User: The target is a putative RelE-like toxin protein from Acetobacter.

Target sequence: MSLYSVDMLDAAKKELAALPKTENNQIIKRLIKLQHNPHIPALALSGNLAGCYEIKLRTAGIRAVYSVDDGKMTLLVIAIGKRERKQVYKTASDRFNE

Starting nanobody, numbered sequentially: QVQLVESGGGLVQAGGSLRLSCAASGSIFSIDVTGWYRQAPGKQRELVAAIDILSIEDYADSVKGRFTISRDNAKNTVYLQMNSLKPGDTAVYYCNLLAKENGEEGDYWGQGTQVTVSS

Modelled complex:
């Protein structure tokens, strides 16, 4: 049975490592679940992030943005940060559209 | 417009149980995360439990093993089962919903329900 692999941009790895342990674990729990099916329509982003999805945590307003490559069976984490002032989405858009 | 109504609070002796309910109504496009917060006098509001669209549950360390969050999508209702209650659980409990309404993300709060745990 095939699962999507999880990969992360180097900048996203640093952002994950900077989270407190609780939020770090909450993101990891969701990535593990998403390996079985990363295409969740309700989590889909639009505009400059069309083709990406988000993970939402209640804790500290943390968001993670990821994309999916079905050909490589890979979920790529692009950015992790706070939703405040849409900063995480601006960061993700810059990285995704590079 | 999304509205949240909490119920199920009250006075209970230590070791007892309560079940809180939060019913959501209005034009809900999607529900992304729902949860319970609490605030005791003189303290900041803190997250107690949350359940997301993936059905993953998150709990504050202080309530793990004692509280269980669940939801009934048919009723647009989320529950908090609170067991083995302690005086330190005394607080106003608030329901919170992150949902999309007409394509825009909204952060919605209930009015709160008082839980008082006596020794």

Advisor: All structures and binding changes here are computed predictions, unconfirmed by measurement.

User: What does D58E in CDR2 do?

Advisor: It is predicted to improve binding and becomes the reference, the design that new mutants build on and are compared with. Asp58 forms salt bridges with target Lys29 and Arg30. Glu58 keeps only the Arg30 bridge, but hydrogen-bonds to target Thr59 and the backbone of Arg58 and Thr59. Its extra length probably brings that loop within reach.

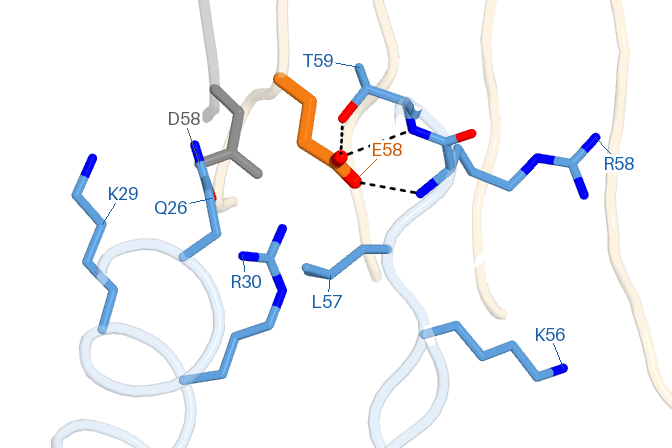
D58E, old side chain gray and new orange, with target residues including Arg30, Arg58 and Thr59 in blue. Dashes in these pictures mark polar contacts in a single prediction; the text counts only contacts that most of the models share.

User: What about L54Y in CDR2 with K100Y in CDR3?

Advisor: This mutant ranks far lower. In the reference, Leu54 rests against the target helix at Arg30, Lys33 and Leu34, while Lys100 pairs with target Glu54. The mutant cannot be placed reliably, so added bulk and lost charge are only possible causes.

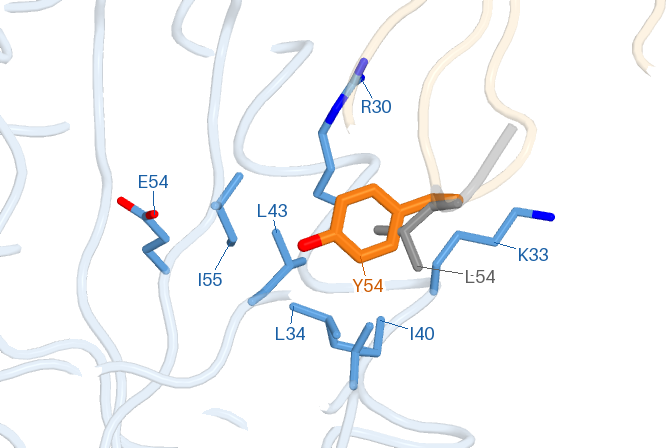
L54Y with target Arg30, Lys33 and Leu34.

User: And I56F in CDR2 with N96T in CDR3?

Advisor: The ranking is about level, so the reference stays. Phe56 covers target Lys29, Arg30 and Lys33 just as isoleucine does. Thr96 gives up a hydrogen bond to target Arg58, with no evident net cost to the pair.

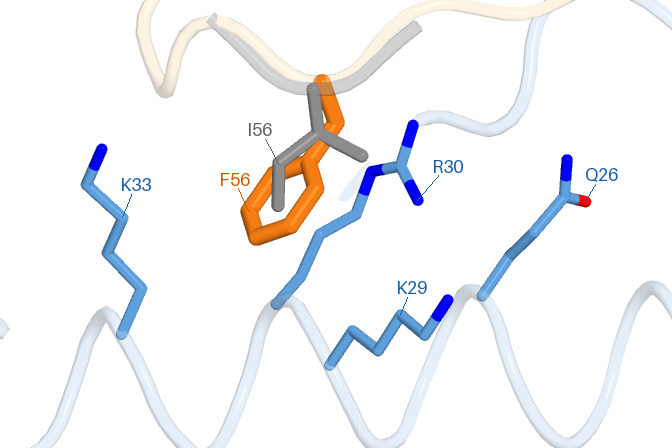
I56F with target Lys29, Arg30 and Lys33.

User: How do D52N and S55V in CDR2 fare?

Advisor: By the model, this mutant is much less likely to bind. Asp52 forms a salt bridge with target Arg30, whereas Ser55 only grazes target Lys33. Neutralizing the aspartate is the likelier cause, but the substitutions come together and the mutant's placement is uncertain.

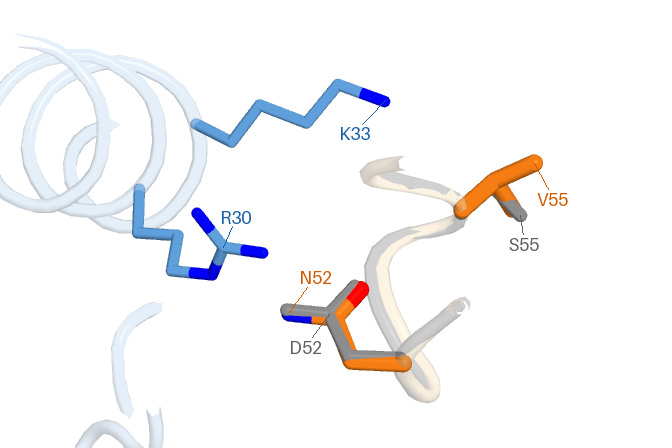
D52N and S55V laid onto the reference pose, with target Arg30 and Lys33.

User: What happens with D32Y in CDR1?

Advisor: It is computed to be strongly unfavorable. Tyr32 still touches target Lys56 but cannot form aspartate's salt bridge. Binder Leu47 and Ala50 also lose contact with target Arg58, suggesting that the large ring shifts the wider fit.

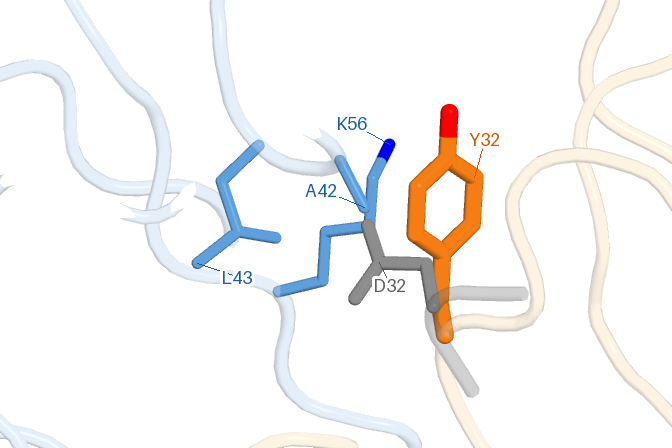
D32Y with target Ala42, Leu43 and Lys56.

User: And K100V?

Advisor: It is predicted to bind worse. Lys100 reaches the target's Ala44 backbone and Glu54 carboxylate. Short, uncharged valine can bond with neither and merely brushes target Ala42 and Lys56.

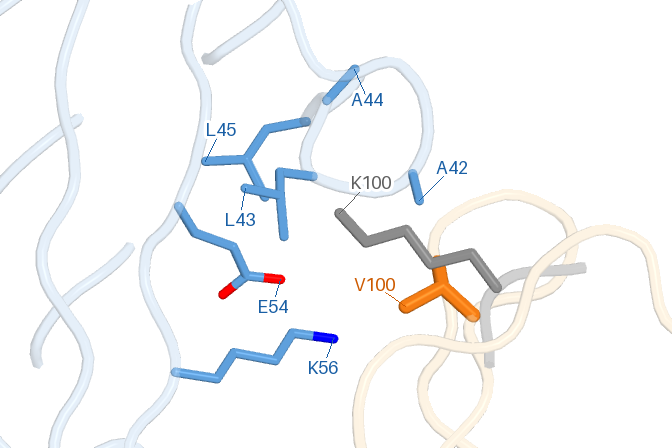
K100V with target Ala42, Ala44, Glu54 and Lys56.

User: What about S30N and V33I in CDR1?

Advisor: The pair ranks higher, and both join the reference. Asn30 extends serine's contact with target Ala42 to Pro41. Ile33 keeps valine's contact with target Arg58 and adds Lys56, both of which have long stems that can accept a nonpolar neighbor. Either modest enlargement could be responsible.

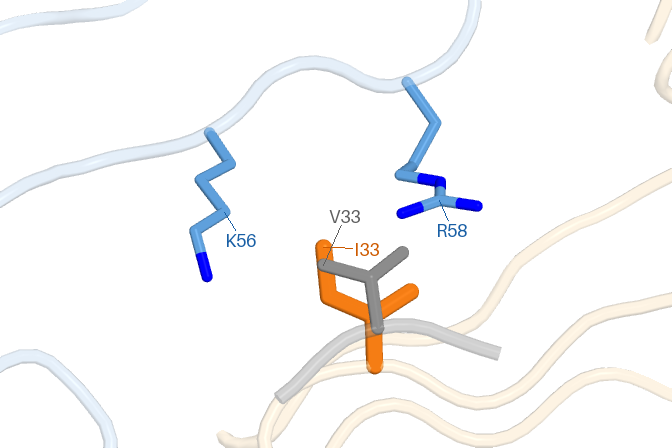
V33I with target Lys56 and Arg58.

User: How does N30S do with L98I in CDR3?

Advisor: This mutant ranks lower. Restoring Ser30 loses target Pro41 and leaves little contact with Ala42, while Ile98 lies against target Arg58 as leucine does. That points toward position 30, although the altered branching at 98 may also matter.

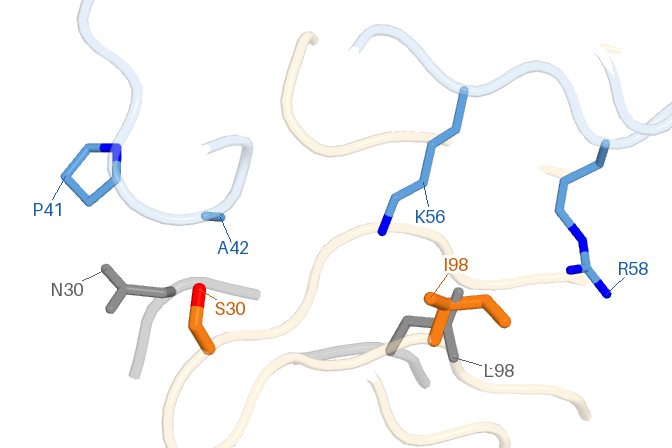
N30S and L98I with target Pro41, Ala42, Lys56 and Arg58.

User: And D32N with N96D?

Advisor: Together they are computed to be favorable and are carried forward. Asn32 surrenders the salt bridge to target Lys56. However, Asp96 forms one with target Arg58, which Asn96 hardly reaches, and binder Asp107 also gains a bridge to that arginine. Negative charge may be more useful there, though neither substitution is assessed alone.

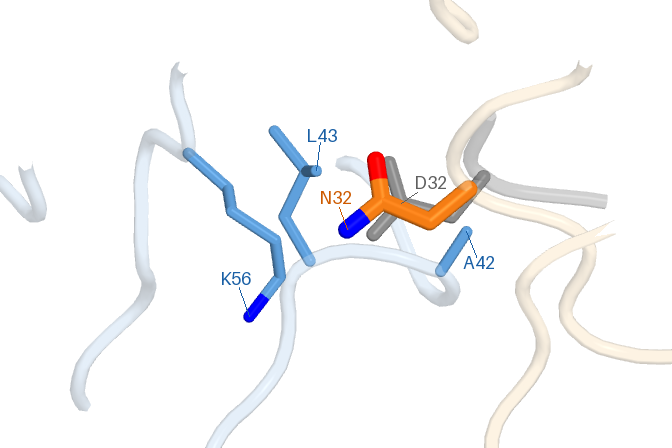
D32N with target Ala42, Leu43 and Lys56.

User: What does K100R do?

Advisor: Predicted binding is essentially unchanged, and Lys100 stays. Arginine moves the backbone hydrogen bond from target Ala44 to Ala42 and pairs with Glu54. It also approaches the target's positive Lys56, which may cancel any gain.

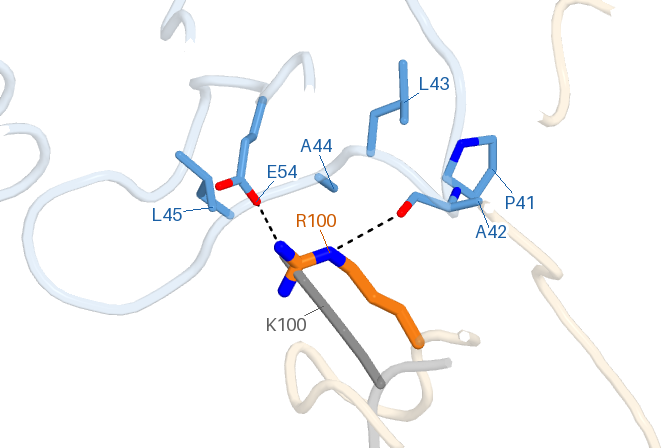
K100R with target Ala42, Ala44 and Glu54.

User: What about D52S with D107N in CDR3?

Advisor: They are predicted to impair binding severely. The substitutions remove the charges that pair with target Arg30 and Arg58, respectively, and no dependable complex emerges. This again suggests that Asp52 matters, without separating it from Asp107.

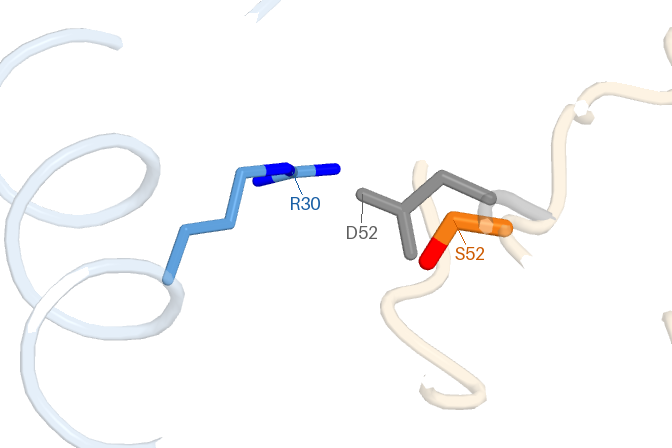
D52S laid onto the reference pose, with target Arg30.

User: How does E58Y fare?

Advisor: It ranks far lower. Tyr58 touches target Thr22, Gln26 and Thr59, but loses glutamate's salt bridge to Arg30 and its hydrogen bonds to the target loop. Surface contact seems a poor replacement for that polar network.

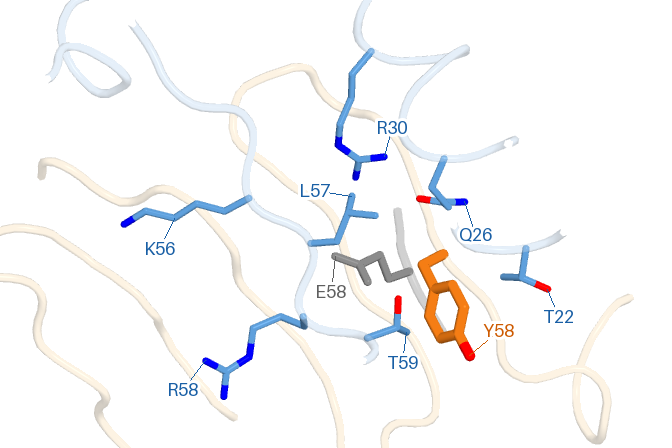
E58Y with target Thr22, Gln26, Arg30 and Thr59.

User: And I31L in CDR1 with E58S?

Advisor: The mutant is predicted to bind much worse, and its position on the target is unresolved. Ile31 only skims target Ala42, while serine lacks the charge and reach that Glu58 uses at target Arg30 and Thr59. Losing glutamate is the more plausible cause.

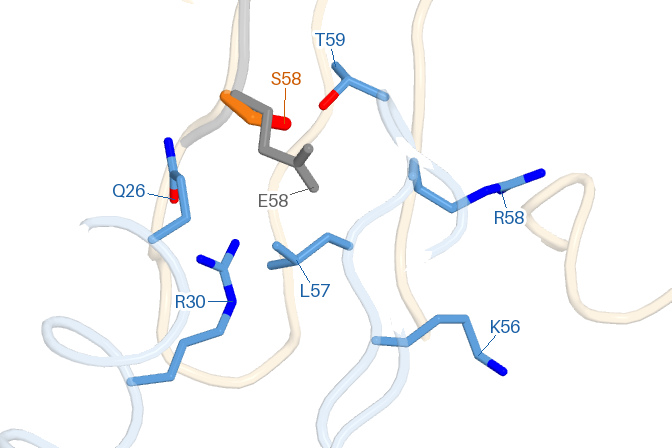
E58S laid onto the reference pose, with target Arg30, Arg58 and Thr59.

User: What does I31Q do?

Advisor: It makes binding less likely, by the model. Isoleucine's contact with target Ala42 is marginal, and glutamine finds no stable partner on the target. The contacts do not really explain the drop.

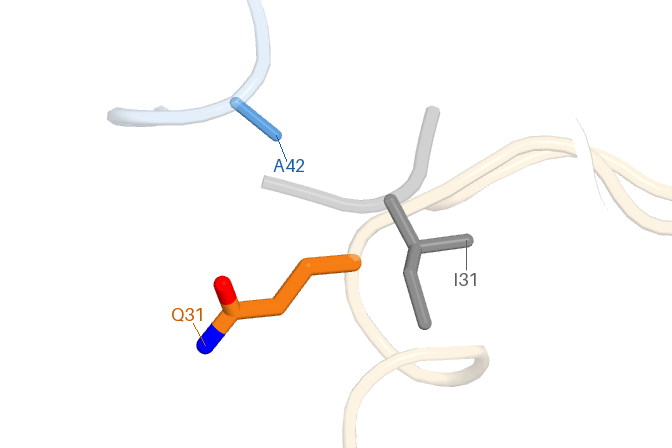
I31Q with target Ala42.

User: What about I53F in CDR2 with K100D?

Advisor: The combination is computed to be highly unfavorable. Ile53 nestles against target Ile40 and Leu43, where phenylalanine may be too large. Asp100 cannot donate lysine's hydrogen bond to target Ala44 and might repel target Glu54. Without a trustworthy structure, both explanations are tentative.

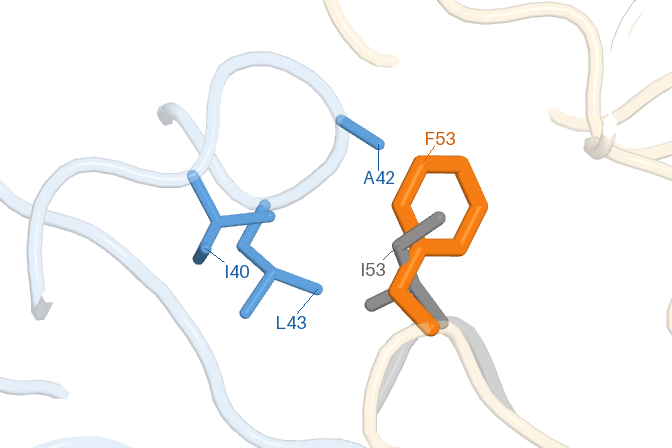
I53F with target Ile40, Ala42 and Leu43.

User: And I56W?

Advisor: It ranks far lower, with no reliable binding arrangement. Ile56 lies along the target helix at Lys29, Arg30 and Lys33. Since phenylalanine is tolerated here alongside N96T, the problem is probably tryptophan's greater size rather than its aromatic character.

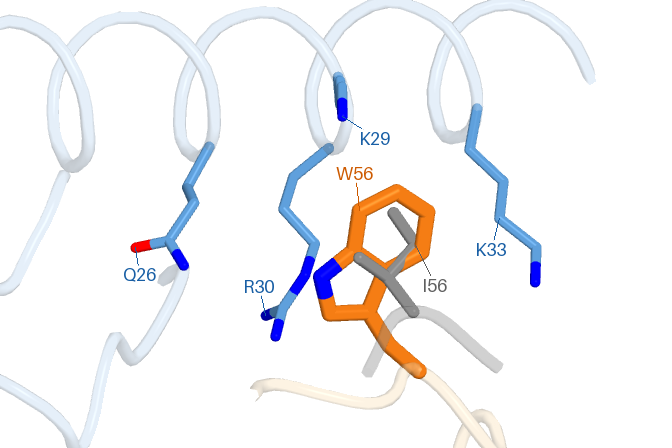
I56W with target Lys29, Arg30 and Lys33.

User: What happens with E57P in CDR2?

Advisor: It is predicted to bind better and becomes the reference. Pro57 retains the backbone hydrogen bond to target Gln26. Neighboring Ile56 gains one to target Arg30, although binder Tyr37 loses its hydrogen bond to target Arg58. Proline restricts the backbone and may hold CDR2 in a suitable shape.

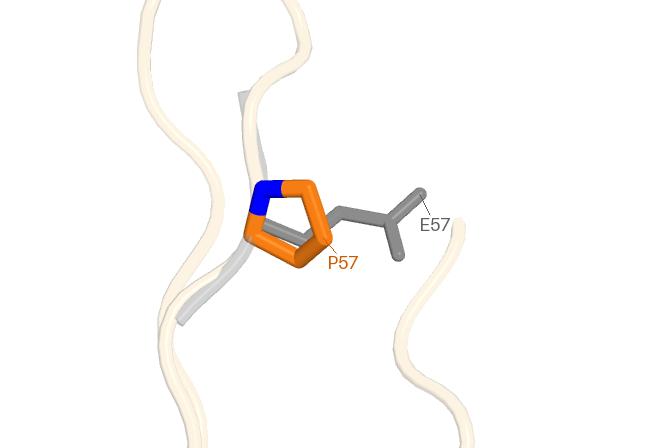
Close-up of E57P.

User: Which design is best overall, and what does this target want from a binder?

Advisor: The best carries S30N, D32N, V33I, E57P, D58E and N96D. It ranks far higher than the start, and its interface is predicted with confidence.

Its sequence: QVQLVESGGGLVQAGGSLRLSCAASGSIFNINITGWYRQAPGKQRELVAAIDILSIPEYADSVKGRFTISRDNAKNTVYLQMNSLKPGDTAVYYCDLLAKENGEEGDYWGQGTQVTVSS

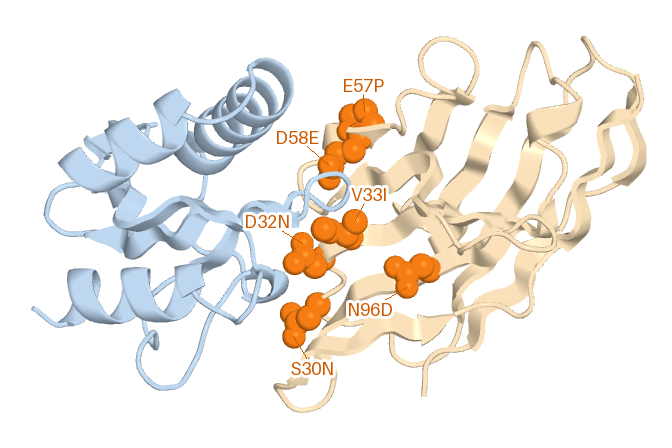
The final complex, target pale blue and binder pale orange, with side chains changed from the start as orange spheres.

The predictions favor well-placed acids facing the target's arginines: Asp52 and Glu58 at Arg30, and Asp96 and Asp107 at Arg58. The clearest case is Glu58, which also reaches the target's Thr59 loop.

Around these charges, they favor medium-sized nonpolar side chains: Leu54 and Ile56 on the target helix, Ile53 at target Ile40, and Ile33 against target Lys56 and Arg58. They also favor proline at binder position 57, a long, positive side chain at 100, and probably asparagine at 30.

They argue against tyrosine at binder positions 32 or 58, tryptophan at 56, valine at 100 and glutamine at 31. Neutralizing Asp52 or placing aromatic rings at 53 or 54 also looks risky, though that evidence comes only from paired substitutions.